The binder, an antibody Fv, covers a patch of bacterial redox-active disulfide protein 2 where a helix runs into a loop, along with the edge of another helix. This surface mixes hydrophobic side chains, positive charges and exposed backbone.

Target sequence: MEIKILGSGCKNCVNLAANAKEALDNLGVNGEIIKVTDFKEIASYGVMRTPGLVVDGKVVSSGKVLTAKEIAEIIKK

Starting design: VH: EVQLQQSGTVLARPGTSVKMSCKASGYTFTSYFIHWVKQRPGQGLEWIGSIVPLNGLTNYKQKFKGKAKLTAVTSASTAYMEVNSLTNEDSAVYYCTRSRFNGPFDYWGQGTLVTVSA VL: DIQMTQTTSSLSASLGDRVTIGCRASQDIDDELNWYQQKPDGAVRLLIYYADKLQSGVPSRFSGSGSGTHFSLTISNLEQEDIGTYFCHQTYDTTRTFGSGTKLEIK

Structure prediction before any mutation:
């Protein structure tokens, strides 16, 4: 599975990425975490607040730092 | 210099629509979001909604969904807002402004006064 | 919606005074708080962003402080051109709520 973190490397973007990695590790799921920092690429998802979380091409949150548990619940579906 | 130049004063009848413009200059139009803000006479500032000029995607405050329509024409560096089914409650000054993501509204247009009267 | 409260709706001060305008958020918004000045003619400009960062071109007599739920804007050495209404503004969530404003008059 593919997880994208939308944002320019701010503290919250780093925290969200770490939580996503923890979620994958806790579930035992193989996945790639990709950081997207380009303004035009981020905006193309329709995200106006960072960090954004994209799971397999679908935007699942923006402007929030989801916990590893919240991310794991999204991934389990 | 960054400028957001808004269209002129509108006198309108109830039940009609108005479309106002916000022309950007001095920066790359597609590198910022455009926001619209309402201010009724003697009142505070109220965010209406935002547009991504790059691709036309919008986000609205709930009370303005279906009431306001935001568009942008990137070749003209211009954002538009249309307010429909005008009532006295729509009489206000409307500002356009810009931001990146979680950033502030750093530059503002001069405002467009809309007066709705029978 | 995050409510932004400015309990002082108007204040009057003399030239050269130091004035402080408060703003309170209904929840923790970290430092995602901005301050704007609206001149009597309606012109709006950004003064302070991220609670305490001064916007380019704004005089250094303007300063901001606070985090979490309590914020203030301070204007030192008040000048005639500072007449206007000052709004706080949160960008912590999508509703981007403004405070009700504090009108500053020079007596």
């Amino acid at each position: 599975m593919e997880i994208k973190i939308l944002g320019s490397g701010c503290k919250n973007c780093v925290n969200l990425a770490a939580n996503a990695k923890e979620a994958l590790d806790n579930l035992g799921v193989n996945g790639e975490i990709i950081k997207v920092t380009d303004f035009k690429e981020i905006a193309s998802y329709g995200v106006m607040r960072t960090p954004g979380l994209v799971v397999d091409g679908k935007v699942v949150s923006s402007g929030k730092v989801l916990t590893a548990k919240e991310i794991a619940e999204i991934i389990k579906k | 210099e960054v400028q957001l130049q808004q269209s002129g004063t509108v006198l309108a009848r109830p039940g009609t629509s108005v479309k106002m413009s916000c022309k950007a200059s001095g920066y790359t139009f597609t590198s910022y979001f455009i926001h619209w803000v309402k201010q009724r006479p003697g009142q505070g500032l109220e965010w209406i909604g935002s547009i991504v000029p790059l691709n036309g995607l919008t986000n609205y405050k709930q009370k303005f969904k279906g009431k306001a329509k935001l568009t942008a024409v990137t070749s003209a560096s211009t954002a538009y807002m249309e307010v429909n089914s005008l009532t006295n409650e729509d009489s206000a000054v409307y500002y356009c402004t810009r931001s990146r993501f979680n950033g502030p509204f750093d530059y503002w247009g001069q405002g467009t006064l809309v007066t709705v009267s029978a | 919606d995050i409510q932004m409260t400015q309990t002082t709706s108007s204040l009057s001060a003399s030239l050269g005074d130091r004035v402080t305008i408060g703003c309170r958020a209904s929840q923790d918004i970290d430092d995602e708080l901005n301050w704007y000045q609206q001149k009597p003619d309606g012109a709006v400009r950004l003064l302070i962003y991220y609670a305490d960062k001064l916007q380019s071109g704004v005089p250094s007599r303007f300063s901001g402080s606070g985090s979490g739920t309590h914020f203030s804007l301070t204007i030192s050495n008040l000048e005639q051109e500072d007449i206007g209404t000052y709004f706080c503004h949160q960008t912590y969530d999508t509703t981007r709520t403004f405070g009700s404003g504090t009108k500053l008059e020079i007596k």

Numbering is sequential along each chain and follows no antibody scheme. Binder residues carry the prefix VH or VL, and unprefixed residues belong to the target. All structures and outcomes here are predictions from a model, untested by experiment.

The target's helices contribute Lys11, Asn12, Phe39, Lys40 and Ile42 to Ser44, while the loop runs from Gly46 to Thr50. At the start, VH Phe33 and VH Phe101 both rest against Phe39 and Met48. VH Asn55 and VH Asn102 form hydrogen bonds to the target's backbone, and the backbone of VL Tyr92 engages Arg49. Each variant is made from the current lead, the best design so far, and compared with it.

## Variant 1: VH F33L and S50R

VH Phe33 in CDR-H1 contacts Phe39 and Met48, whereas VH Ser50 in CDR-H2 only grazes Met48. With leucine and arginine in their places, the variant ranks worse and is dropped. No reliable pose emerges, so contacts cannot explain the loss, and either mutation could be responsible.

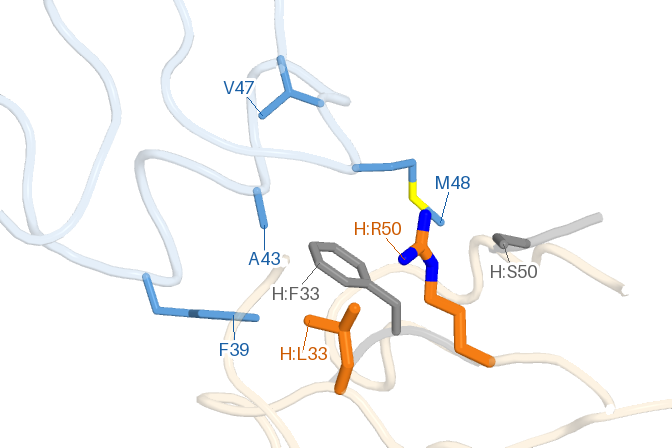
VH F33L and S50R near Phe39 and Met48, with old side chains in gray, new ones in orange and target residues in blue. Throughout, dashed lines are the polar contacts of just the one model drawn; a bond that most other predictions lack is treated as absent in the text.

## Variant 2: VH L57K

Lysine replaces VH Leu57, a CDR-H2 residue in marginal contact with Gly46 and Met48. The mutation is predicted to be neutral, and the starting design stays. The lysine lies against Gly46, a contact that apparently brings little net benefit.

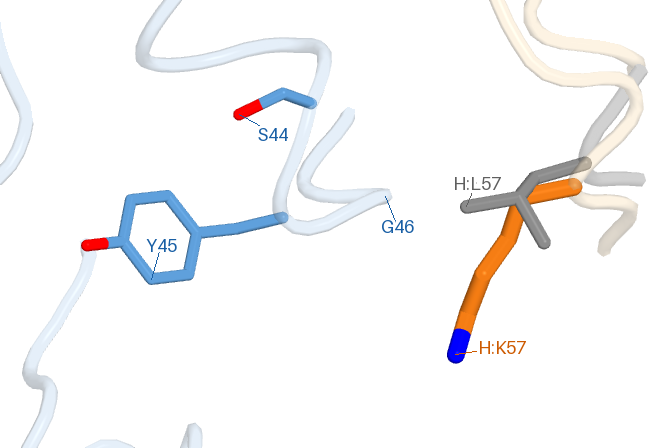
VH L57K with target Ser44, Tyr45 and Gly46.

## Variant 3: VH T30V and S31P

Both of these CDR-H1 residues brush Phe39, and VH Thr30 also just reaches Lys40. The variant is predicted to bind far worse and is discarded. It cannot be placed on the target with confidence. Proline may distort the loop, or the lost hydroxyl groups may matter.

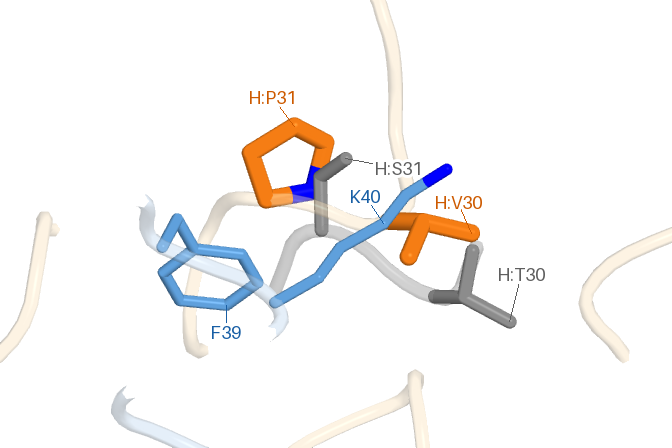
VH T30V and S31P with target Phe39 and Lys40.

## Variant 4: VH F33L and T58D

Leucine again replaces the ring that meets Phe39 and Met48, now alongside aspartate for VH Thr58, which scarcely reaches Met48. This pair ranks far better and becomes the current lead.

VH Leu33 keeps both hydrophobic partners, and VH Asp58 remains peripheral. Elsewhere, VH Leu57 settles against Val47 and Met48, and VH Phe101 against Arg49, suggesting a closer fit to the target loop. Neither mutation can be credited alone, but since leucine is accommodated here, VH S50R becomes the likelier culprit in variant 1.

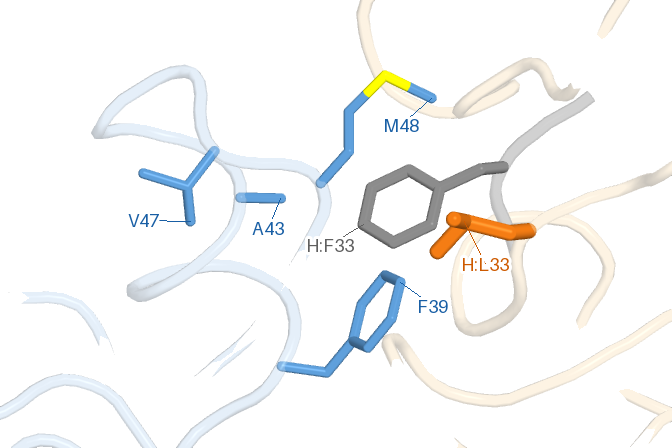
VH F33L with target Phe39, Ala43, Val47 and Met48.

## Variant 5: VH D58P

The new VH Asp58, only just in contact with Met48, becomes proline. This is predicted to be highly damaging, so aspartate stays. Proline is equally peripheral, but VH Leu57 loses Gly46 and Val47, and VH Leu33 loses Phe39. Its constrained backbone probably reshapes CDR-H2, which is how a residue with little contact can still matter.

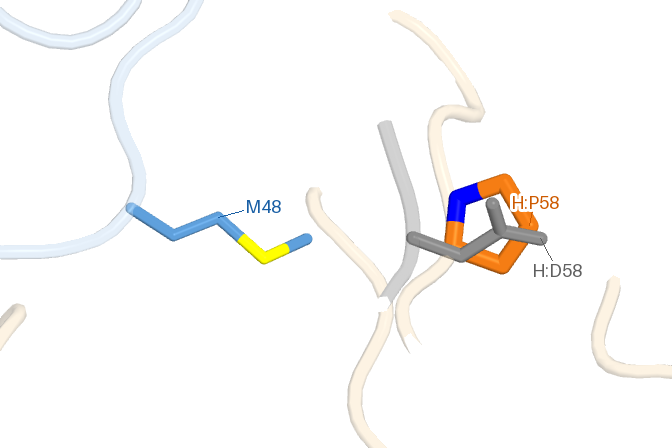
VH D58P with target Met48.

## Variant 6: VH S50A

This mutation removes the hydroxyl of VH Ser50, at the fringe of Met48. The variant ranks about the same and is not kept. Alanine makes the same faint contact, so the hydroxyl seems dispensable.

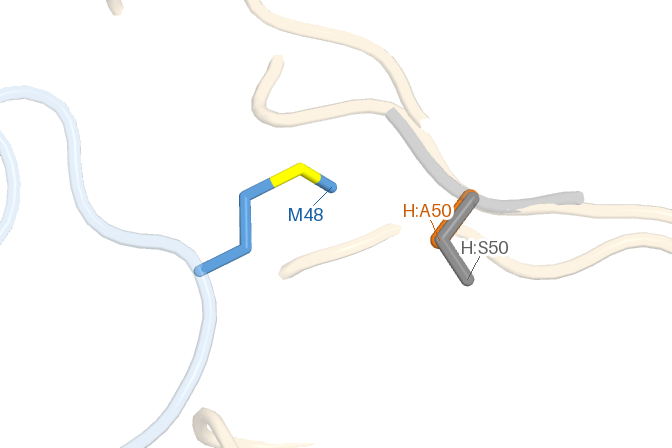
VH S50A with target Met48.

## Variant 7: VH L57N

In the current lead, VH Leu57 lies across Gly46, Val47 and Met48. Substituting asparagine is predicted to be tolerated, without a gain, and leucine stays. Asparagine retains only Met48, which suggests that the other contacts contribute little.

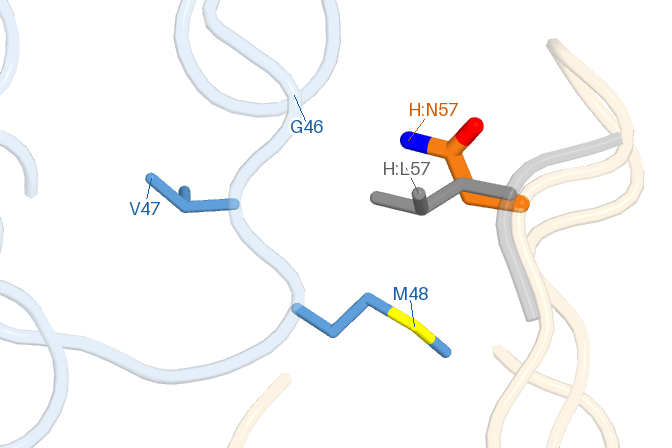
VH L57N with target Gly46, Val47 and Met48.

## Variant 8: VL E32Q and Y92D

VL Glu32 in CDR-L1 forms a hydrogen bond to Asn12, and VL Tyr92 in CDR-L3 forms one to Arg49 through its backbone. Together the mutations are predicted to be neutral, leaving the current lead unchanged.

VL Asp92 preserves the backbone bond, which needs no particular side chain. VL Gln32 has no stable contact and VH Leu57 loses Val47, while VH Asn102 gains a hydrogen bond to Thr50. These changes may be minor or may cancel.

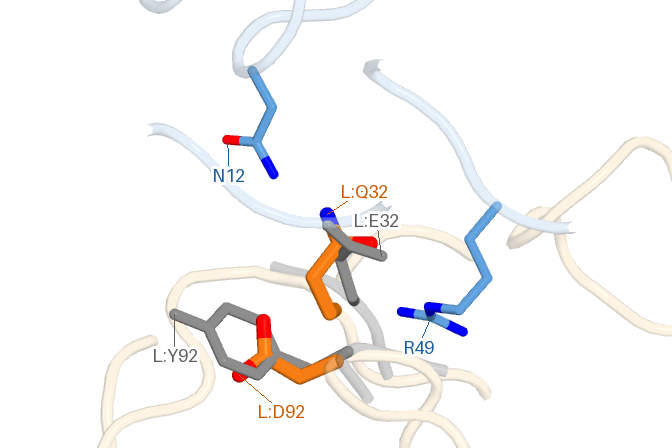
VL E32Q and Y92D with target Asn12 and Arg49.

## Variant 9: VH N55R

Arginine replaces VH Asn55, which links CDR-H2 to the backbone of Ala43 by a hydrogen bond. The mutation is predicted to impair binding and is dropped. Arginine instead leans on Ser44 and bonds to its backbone. The shorter amide probably fits this end of the helix better.

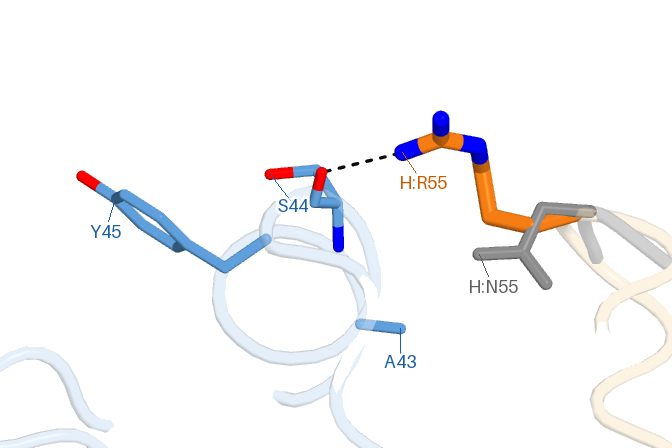
VH N55R with target Ala43, Ser44 and Tyr45.

## Variant 10: VH L54W

Tryptophan replaces VH Leu54, which rests against Lys40 from CDR-H2. The variant is predicted to bind better and takes over as the current lead.

The indole keeps the Lys40 contact, VH Thr30 gains a hydrogen bond to that lysine, and VH Val52 now meets Phe39. A broad ring suits the long hydrocarbon stem of lysine and may help position its amino group for the new bond.

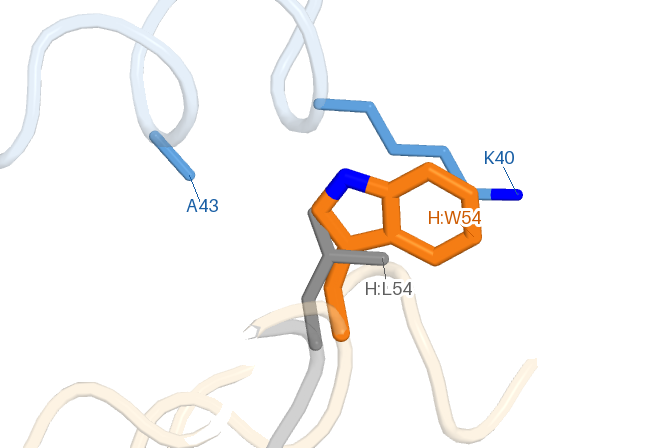
VH L54W with target Lys40 and Ala43.

## Variant 11: VH D58F and VL R96Q

VH Asp58 hardly contacts Met48, while VL Arg96 in CDR-L3 holds a positive charge close to Arg49. Changing both is predicted to be beneficial, and both mutations are carried forward.

VH Phe58 stays peripheral, VL Gln96 makes no persistent contact, and VH Phe101 trades Arg49 for Ala43. Relief of charge repulsion is a plausible reason for the gain, although the VL mutation is not tested alone.

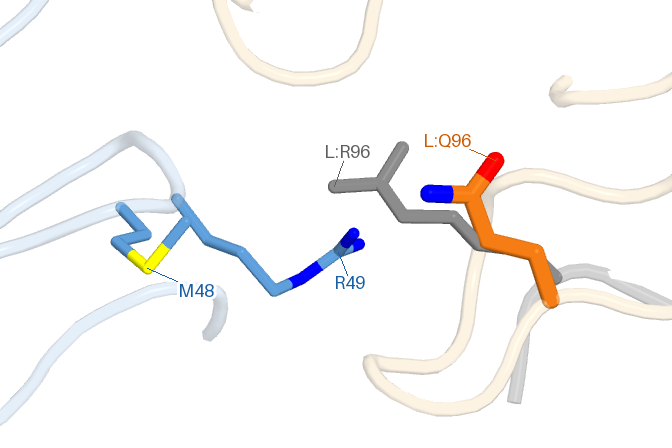
VL R96Q with target Met48 and Arg49.

## Variant 12: VH N102K

VH Asn102 in CDR-H3 sits against Arg49 and Thr50 and forms a hydrogen bond to the Thr50 backbone. With lysine here, the design ranks far worse, so asparagine is retained.

Lysine finds no steady partner, and hydrogen bonds vanish between VH Thr30 and Lys40, VL Glu32 and Asn12, and VL Asp93 and Arg49. A longer, positive side chain near Arg49 probably unsettles the whole pose.

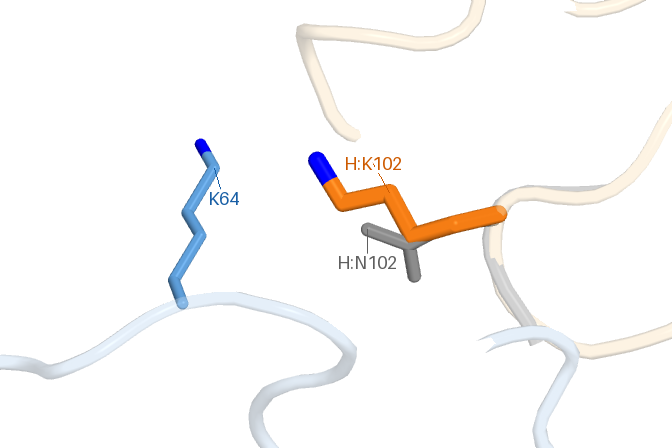
VH N102K with target Lys64, the previous binder superimposed on the new pose.

## Variant 13: VH V52P and VL Y92F

VH Val52 in CDR-H2 touches both Phe39 and Met48, and VL Tyr92 offers its backbone to Arg49. The pair is predicted to be strongly deleterious and is set aside.

VL Phe92 keeps the backbone bond, but VH Pro52 holds only Met48. VH Trp54 moves from Lys40 to Phe39 and Ala43, VH Thr30 loses Lys40, and Phe39 exchanges VH Leu33 for VH Ser31. This rearrangement within VH points to the proline, without proving it responsible.

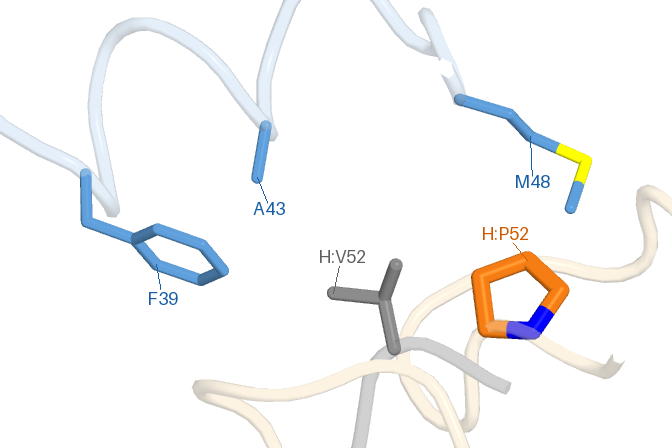
VH V52P with target Phe39, Ala43 and Met48.

## Variant 14: VH N55Y and L57V

VH Asn55 bonds to the Ala43 backbone, and VH Leu57 now contacts Gly46 and Met48. The double mutant is predicted to bind far worse, and the current lead stands.

Valine keeps the leucine's partners. Tyrosine spreads over Ala43, Ser44 and Gly46 without the hydrogen bond. Although VH Trp54 gains a bond to the Lys40 backbone, VL Asp31 loses its salt bridge to Lys11 and VL Glu32 its bond to Asn12. Given variant 9 and the earlier tolerance at VH position 57, replacing the asparagine is the likelier cause.

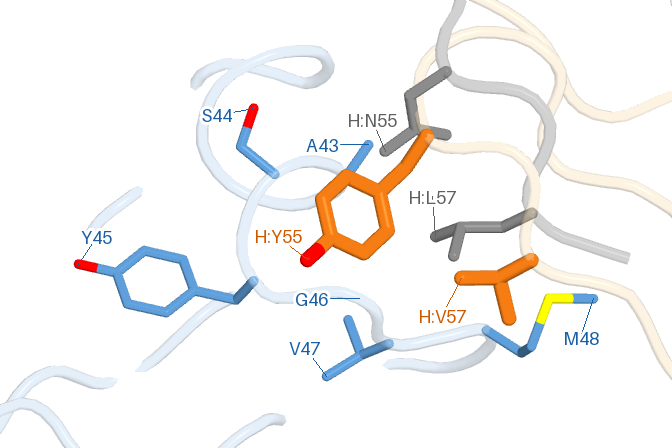
VH N55Y and L57V with the target stretch from Ala43 to Met48.

## Variant 15: VH L33R

Arginine takes the place of VH Leu33, which lies against Phe39. This is predicted to impair binding severely, and leucine stays. Arginine bonds to the Met48 backbone instead. VH Asn102 exchanges packing against Thr50 for another hydrogen bond, VH Phe101 loses Ala43, and VL Thr94 loses Arg49. The new bonds apparently cannot pay for putting a charge in a hydrophobic patch.

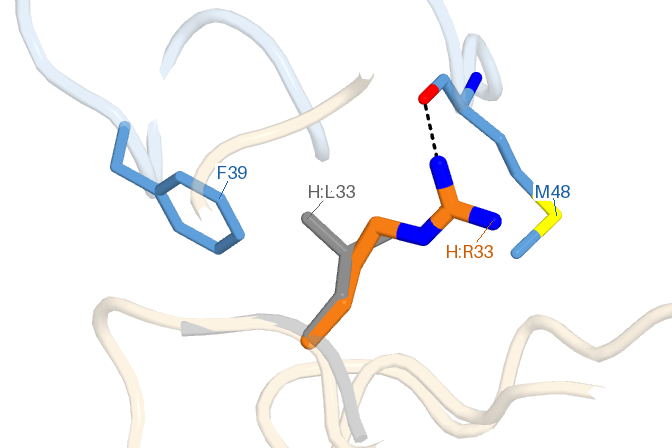
VH L33R with target Phe39 and Met48.

## Variant 16: VH S31E and VL D93S

VH Ser31 skims Phe39 and Lys40, while VL Asp93 bonds to Arg49 through its backbone. The variant ranks about level with the current lead and is not adopted. Glutamate stays marginal, forming no salt bridge to Lys40, and serine keeps the backbone bond, which probably explains why so little changes.

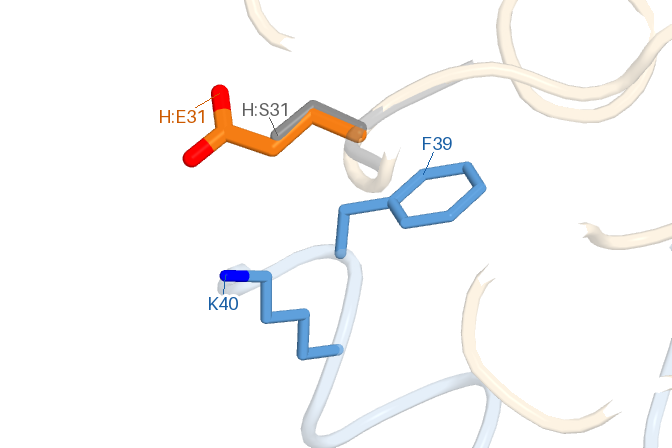
VH S31E with target Phe39 and Lys40.

## Variant 17: VH L33G and VL T91R

VH Leu33 contacts Phe39, and the backbone of VL Thr91 in CDR-L3 bonds to Arg49. This combination ranks far worse and is discarded. No dependable pose is available to explain it. Glycine removes a hydrophobic side chain and arginine may bring positive charge near Arg49, so either could be costly.

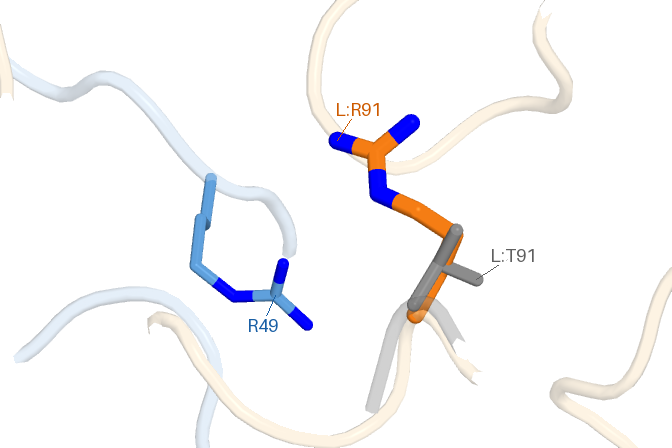
VL T91R with target Arg49.

## Variant 18: VH F58H and VL D93Y

VH Phe58 has only a glancing contact with Met48, and VL Asp93 makes its backbone bond to Arg49. The mutations are predicted to be neutral and are not kept. Histidine remains peripheral, while tyrosine loses the bond and merely grazes Arg49. Neighboring CDR-L3 contacts may be enough to hold that arginine.

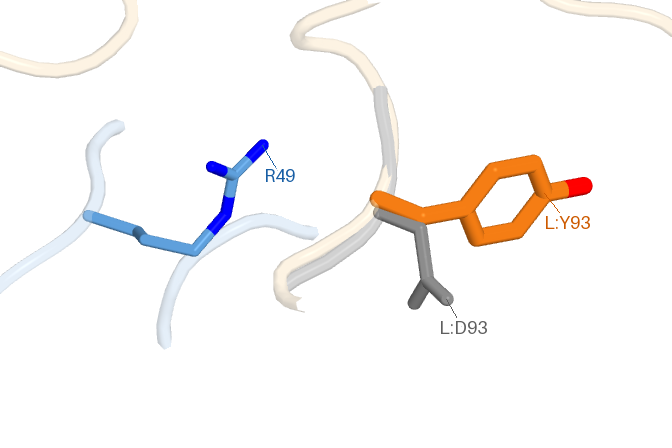
VL D93Y with target Arg49.

## The final design

The best design overall is variant 11, which carries VH F33L, L54W and T58F (by way of aspartate) together with VL R96Q. It ranks far better than the start, and its interface is modelled with confidence.

Final sequence: VH: EVQLQQSGTVLARPGTSVKMSCKASGYTFTSYLIHWVKQRPGQGLEWIGSIVPWNGLFNYKQKFKGKAKLTAVTSASTAYMEVNSLTNEDSAVYYCTRSRFNGPFDYWGQGTLVTVSA VL: DIQMTQTTSSLSASLGDRVTIGCRASQDIDDELNWYQQKPDGAVRLLIYYADKLQSGVPSRFSGSGSGTHFSLTISNLEQEDIGTYFCHQTYDTTQTFGSGTKLEIK

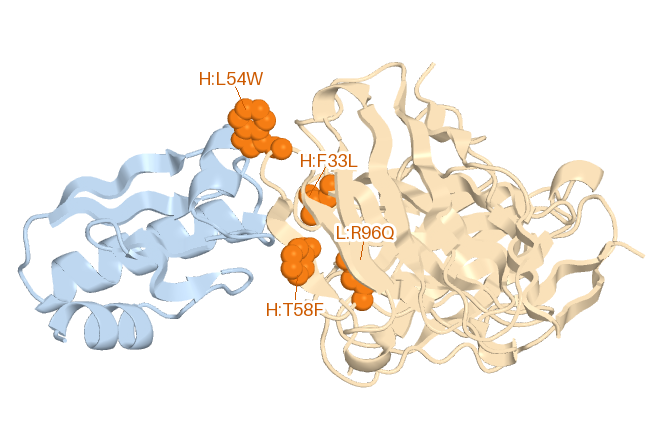
The final complex, with the target in pale blue, the binder in pale orange and side chains that differ from the start as orange spheres.

## What this target wants from a binder

The predictions favor hydrophobic cover for Phe39 and Met48, supplied by VH Leu33, VH Val52 and VH Phe101, the last judged from contacts alone. They also favor a broad aromatic ring at VH position 54 against Lys40, and short amides at VH positions 55 and 102 that bond to the backbones of Ala43 and Thr50.

In VL, acidic CDR-L1 residues face Lys11 and Asn12, and CDR-L3 holds Arg49 largely through its backbone, with neutral glutamine at VL position 96 in the best design. VL positions 92 and 93 and VH positions 57 and 58 accept varied side chains.

The predictions argue against positive charge near Arg49 or at VH position 33, and against bulky replacements for either asparagine. They also disfavor proline in CDR-H1 and CDR-H2, most clearly at VH position 58, where it is tested alone.